A minibinder for a gammaproteobacterial GrpB family protein

The starting design was a helical minibinder of 86 residues, modelled against a GrpB family protein from Gammaproteobacteria. All structures and binding changes described here were computed predictions, and none was measured.

Target sequence: MYLFPPNSQWQVDFEIEKNALELNFLGEIEIFHVGSTAVKGLWAKDCIDLLGVVKELSKVQILSLNFGNLGYIYKGEYGIQGRAYFTKQYRKAHLHIFQQGDENIEKHLKFVNLMRDNSDLISEFNTLKQELHTRYPKDKASYQNAKAFFYNRINNL

Starting binder sequence: GEEEVKAQLKVALKELAEVLEAKYAEYAAAGGDPDEADEFTDEEDAKVGKIQLKINKLALKLPPKEQEKYAKKMNEIVNEYMRQLQ

The binder laid its second and third helices against the target strand running from Ile73 to Gly76. From helix 2, Asp45 formed a salt bridge with target Lys75, Gln52 hydrogen-bonded to the backbone of target Tyr74, and Asn56 and Leu60 rested on Leu65 in a target helix. From helix 3, Ala71 met target Gln61 and Ile62, while Asn75, Val78, Asn79 and Met82 followed the target from Tyr74 to the loop residue Tyr78. Each candidate was made from the best design so far, called the parent, and compared with it.

1. With Ala37→Pro and Asn75→Gln, computed binding went up, and the candidate became the parent. Binder position 37, in a loop, had no stable contact before or after. In helix 3, Gln75 gave up asparagine's hydrogen bond to target Tyr74 but still lay against that residue and also reached target Gln61. Longer reach or a stiffer loop may have helped, though the mutations were not tested separately.

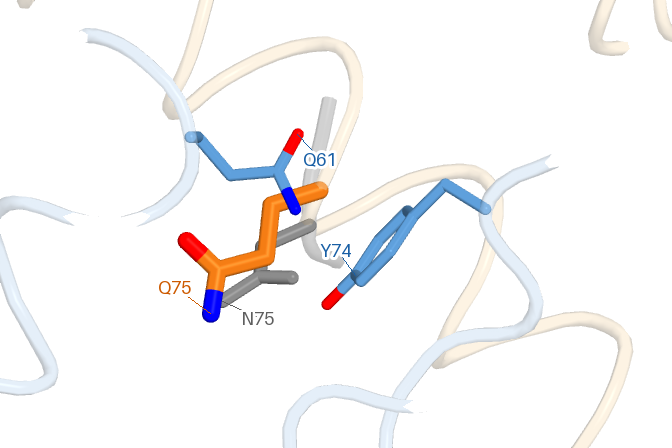
Asn75→Gln beside target Gln61 and Tyr74, with the old side chain in gray, the new one in orange and target residues in blue. In every panel, a dashed line is a polar contact in that particular model; the text goes by what most predictions agree on, which may be fewer bonds.

2. Gln52→Ala ranked far worse and was discarded. In helix 2, the glutamine had both packed against target Tyr74 and hydrogen-bonded to its backbone. With alanine, which is short and has no polar side chain, the binder could not be placed reliably, suggesting that Gln52 anchored it to the strand.

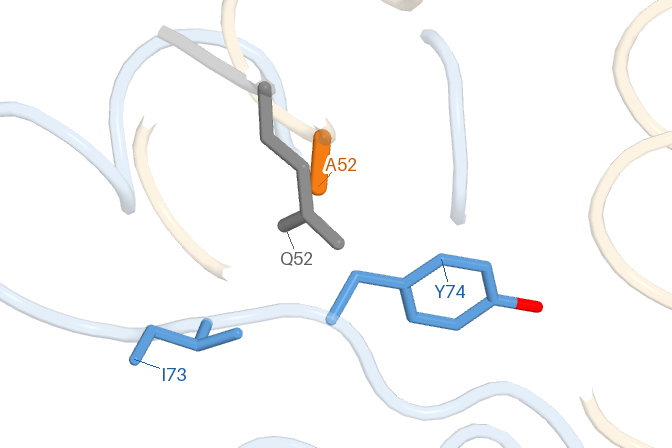
Gln52→Ala with target Ile73 and Tyr74.

3. Ala22→Arg was predicted to bind worse, so the parent stood. Neither residue at this helix 1 position held a contact with the target. Elsewhere, the backbone of binder Phe40 gained a hydrogen bond to target Gln89, while Leu53 left target Gly68 and Asn56 lost its bond to the backbone of target Leu65. The effect appeared indirect, with no local contact to explain it.

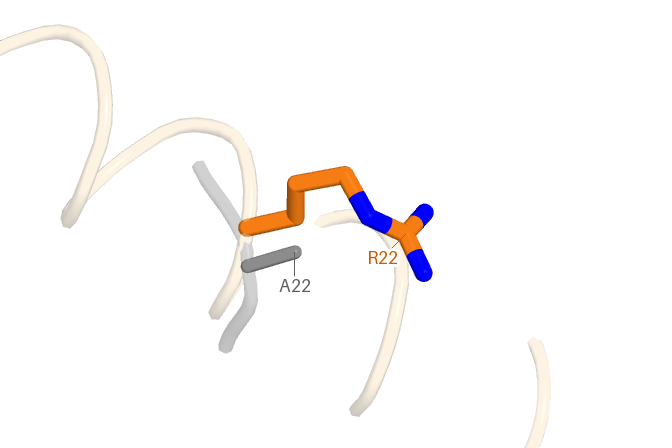
Ala22→Arg, with no target residue near enough to be drawn.

4. Met82→Val sent computed binding down and was dropped. From helix 3, methionine had spanned target Lys75 and Tyr78, whereas the shorter, branched valine reached only Tyr78. The lost packing probably outweighed a new hydrogen bond between binder Gln75 and target Tyr74.

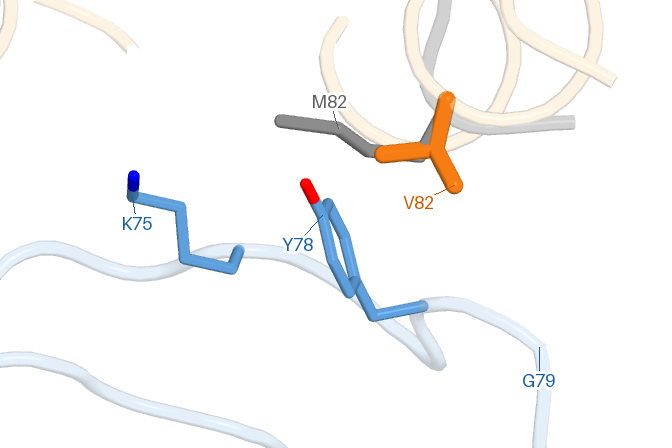
Met82→Val near target Lys75, Tyr78 and Gly79.

5. Ala59→Ile was expected to enhance affinity and was carried forward. Alanine had made no lasting contact from helix 2, but isoleucine reached target Leu65, which binder Asn56 and Leu60 already touched. The larger aliphatic side chain plausibly buried more of this hydrophobic patch.

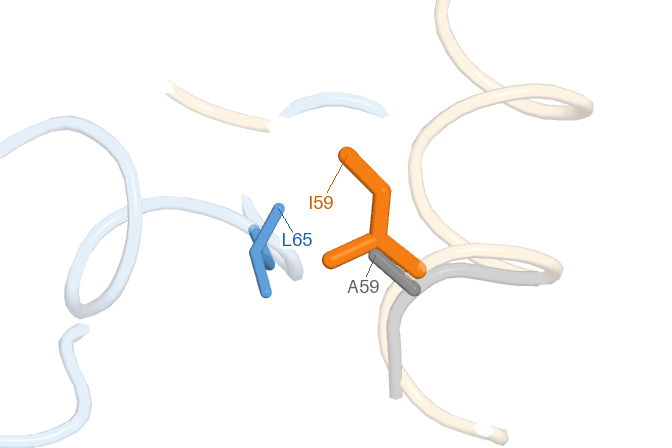
Ala59→Ile opposite target Leu65.

6. After Asp45→Ile, computed binding fell sharply, and the parent was kept. Isoleucine preserved the packing against target Ile73 and Gln89 but could form neither the salt bridge to Lys75 nor the hydrogen bond to Gln89. The binder shifted, pulling Leu53, Ile59 and Gln75 off target Gly68, Leu65 and Gln61, respectively. The charge pair seemed to hold the wider interface in register.

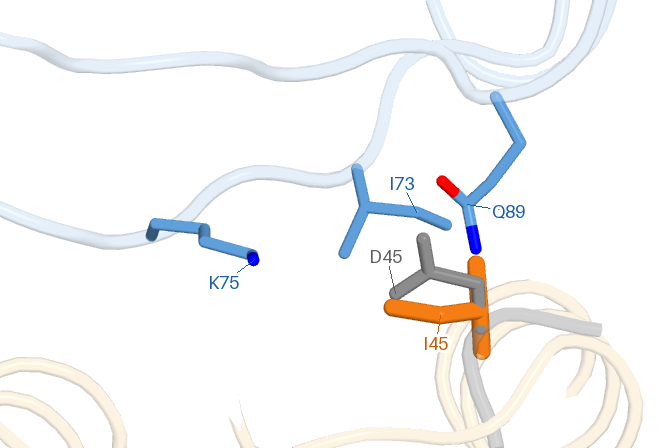
Asp45→Ile among target Ile73, Lys75 and Gln89.

7. The candidate bearing Leu60→Tyr and Val78→Tyr ranked far worse and was set aside. The binder's new Tyr78 kept valine's partners, target Tyr74 and Lys75, and added Gly76 and a hydrogen bond to the Tyr74 backbone. However, the binder moved: its residues 59 and 60 slid from target Leu65 to Ile62, and its Asn56 lost the bond to Leu65. One or both rings were probably too bulky for the original fit.

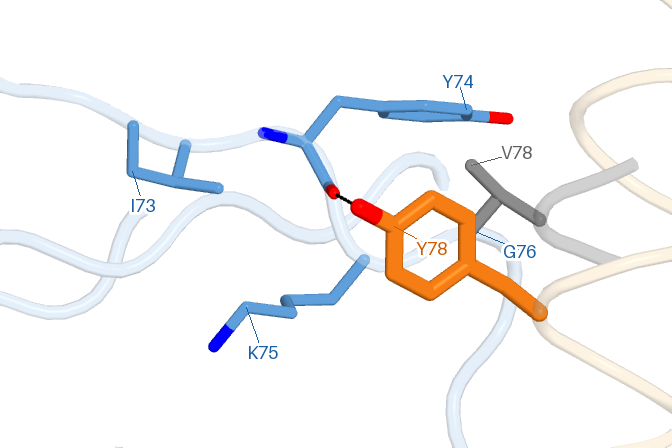
Val78→Tyr against the target stretch from Ile73 to Gly76.

8. Asp35→His with Glu36→Lys was predicted to bind better, giving a new parent. Neither acidic loop residue had held a steady contact. His35 now grazed target Asp139 and Ala141, and Lys36 grazed Ala141. Because binder Asp35 had lain near Asp139 in the starting design, relief of charge repulsion seemed a likelier cause than such faint contacts, although neither mutation could be credited alone.

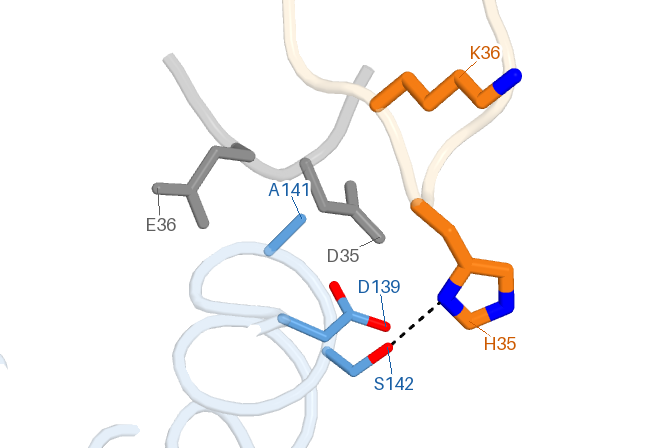
Asp35→His and Glu36→Lys near target Asp139, Ala141 and Ser142, with the old binder laid onto the new pose.

9. Gln75→Leu was expected to reduce affinity and was not kept. Leucine stayed against target Tyr74 but lost Gln61. The original asparagine had also missed Gln61, which suggested that this helix 3 position benefited from a side chain able to reach both residues.

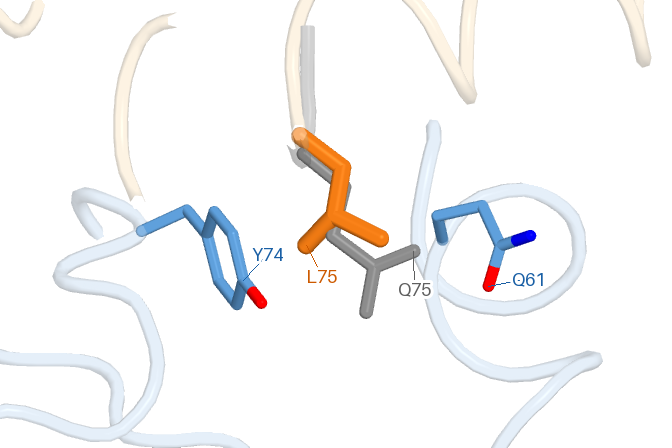
Gln75→Leu with target Gln61 and Tyr74.

10. Together, Asp42→Asn and Gly49→Ser ranked worse, leaving the parent in place. In helix 2, residue 42 only brushed target Gln89 in either form, while serine pressed against target Ile73, which glycine had scarcely met. Crowding near the strand or the loss of a negative charge could have been responsible, but the contacts did not settle the matter.

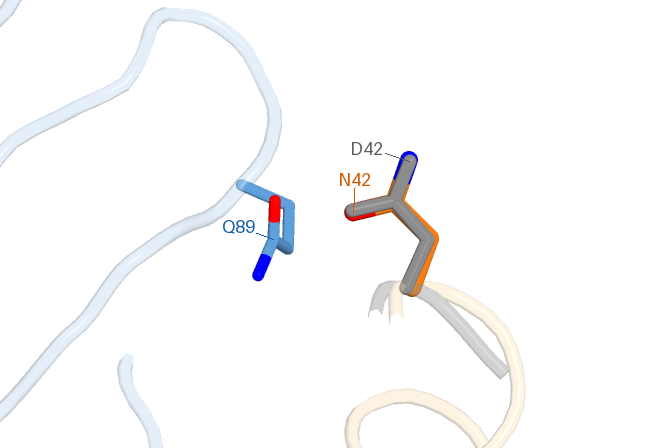
Asp42→Asn beside target Gln89.

11. Asp45→Ser combined with Gln52→Ile was predicted to bind far worse and was rejected. Both the salt bridge to target Lys75 and the hydrogen bond to the Tyr74 backbone vanished. The binder sat in a different orientation, with Ser45 bonded to the backbone of target Ser58 and lying against Lys59, and Ile52 skimming target Leu65. Without these polar links, it apparently could not hold its place on the strand.

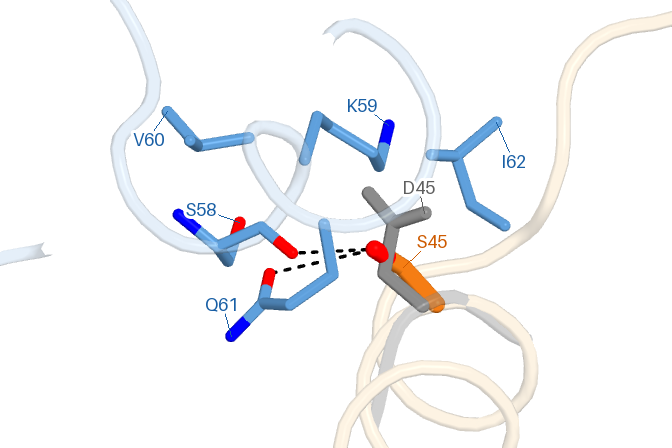
Asp45→Ser by target Ser58 to Ile62, with the old binder laid onto the new pose.

12. Lys72→Leu and Asn79→Ser left computed binding about the same and were not adopted. In helix 3, position 72 had no regular partner either way. Serine at 79 lost asparagine's hydrogen bond to the backbone of target Glu77, so that bond probably mattered little, unless the other mutation offset its loss.

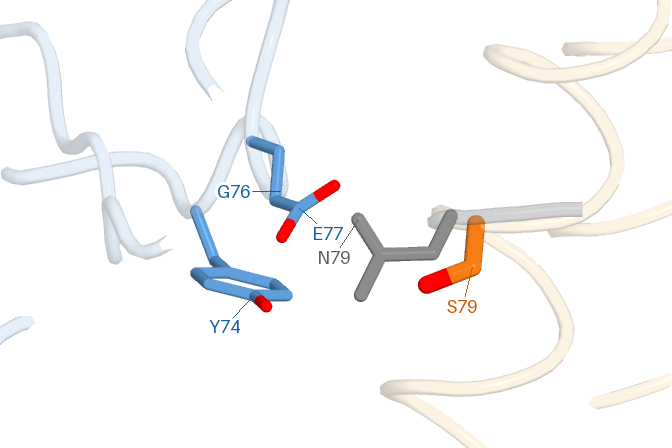
Asn79→Ser near target Tyr74, Gly76 and Glu77.

13. With Asp45→Tyr and Gln67→Phe, computed binding dropped steeply, and the parent remained. Binder Asp45 had paired with target Lys75, whereas Gln67 had only lightly touched target Ile62. The candidate gave no dependable arrangement from which to read new contacts. Loss of the salt bridge fitted the earlier results at position 45, though the phenylalanine may have contributed.

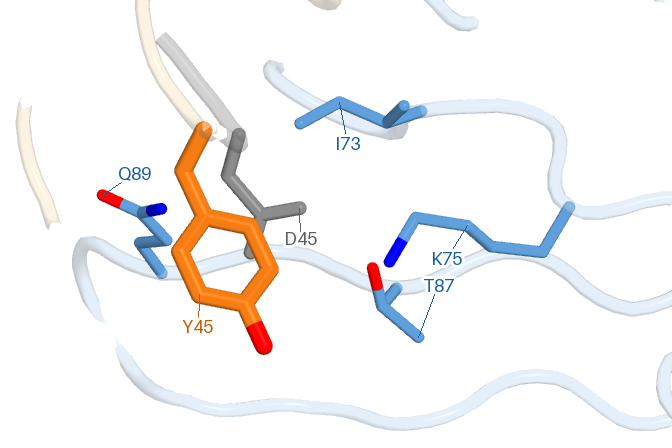
Asp45→Tyr with target Ile73, Lys75, Thr87 and Gln89, the candidate laid onto the parent's pose.

14. Asp38→Pro ranked better and entered the parent. The backbone of this loop residue kept its hydrogen bond to target Tyr78, and neighbouring binder Pro37 now settled against that tyrosine. Proline restricts backbone motion and may have held the loop in a suitable shape. The predicted gain came even though binder Met82 left target Tyr78 and Asp45 lost its contacts with target Gln89.

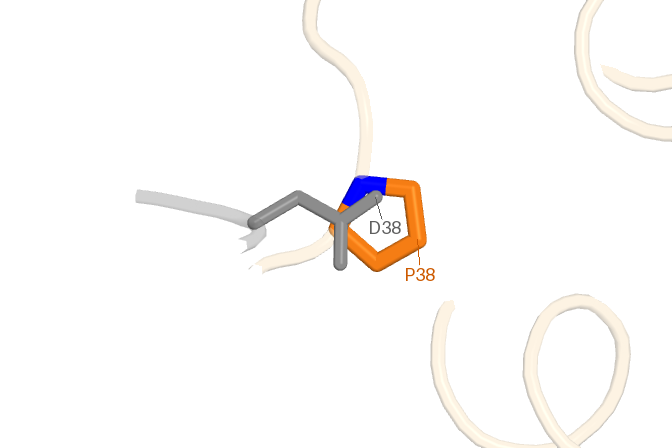
Asp38→Pro, with no target residue close enough to appear.

15. Leu53→Lys ranked level with the parent, which was retained. From helix 2, both side chains lay against target Gly68 and Asn69. The methylene chain of lysine presumably supplied much the same surface as leucine.

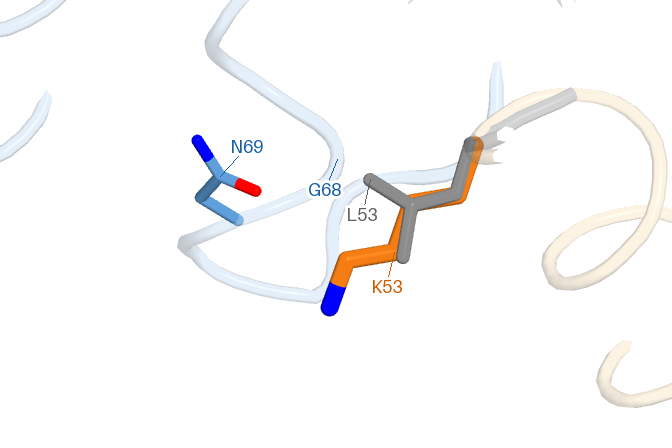
Leu53→Lys beside target Gly68 and Asn69.

16. For Gln52→Asn, computed binding went down, so glutamine stayed. The shorter amide still hydrogen-bonded to the backbone of target Tyr74 but no longer packed against the residue. Binder Gln75 also lost target Gln61, while Lys36 gained a hydrogen bond to target Asn145. The milder penalty than with alanine suggested that both the amide and the chain length counted.

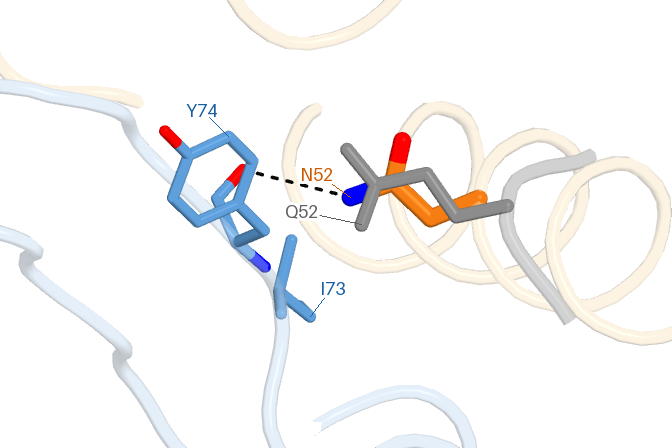
Gln52→Asn with target Ile73 and Tyr74.

17. Leu53→Thr paired with Ala71→Thr was expected to reduce affinity greatly and was not taken up. Thr53 lost target Asn69 and hardly reached Gly68, while Thr71 in helix 3 kept alanine's partners, target Gln61 and Ile62. Renewed contacts of binder Asp45 with target Gln89 and of Met82 with target Tyr78 did not compensate. Too little reach at 53, too much bulk at 71, or both could have caused the fall.

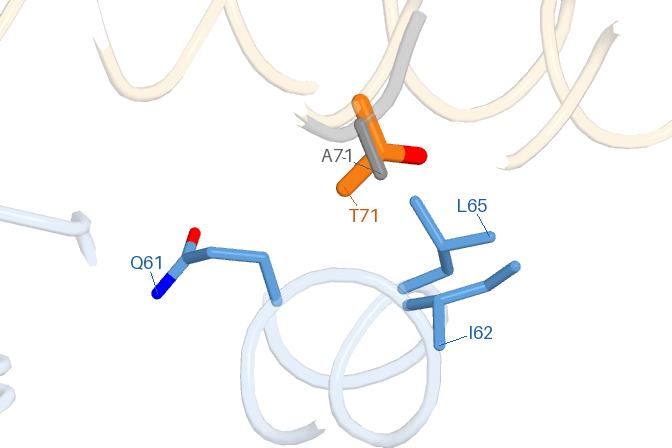
Ala71→Thr facing target Gln61, Ile62 and Leu65.

The best design overall was candidate 14, which ranked far better than the start and had a confidently predicted interface. It carried Asp35→His, Glu36→Lys, Ala37→Pro, Asp38→Pro, Ala59→Ile and Asn75→Gln.

Final binder sequence: GEEEVKAQLKVALKELAEVLEAKYAEYAAAGGDPHKPPEFTDEEDAKVGKIQLKINKLILKLPPKEQEKYAKKMQEIVNEYMRQLQ

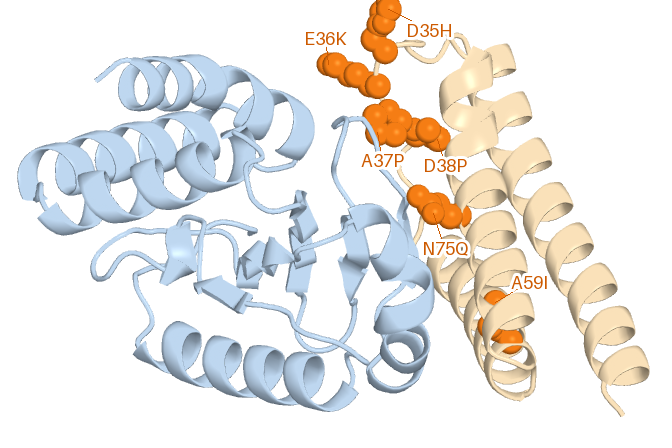
The final complex, with the target in pale blue, the binder in pale orange and side chains that differ from the start as orange spheres.

The predictions favored a binder fastened to the target strand by polar anchors: an aspartate at 45 to pair with target Lys75, and a glutamine at 52 to hydrogen-bond to and pack against target Tyr74. Around these, they favored aliphatic side chains at 59 and 60 over target Leu65, a glutamine at 75 spanning target Gln61 and Tyr74, and leucine or lysine at 53 to cover target Gly68 and Asn69. Methionine was preferred to valine at 82, although it was not among the final design's main contacts. In the binder loop, the better candidates had prolines near target Tyr78 and no acidic residues at 35 and 36, near target Asp139.

Above all, the predictions argued against replacing either anchor. They also disfavored tyrosines at binder positions 60 and 78, threonines at 53 and 71, and asparagine at 42 with serine at 49, although each of these was tested only as a pair.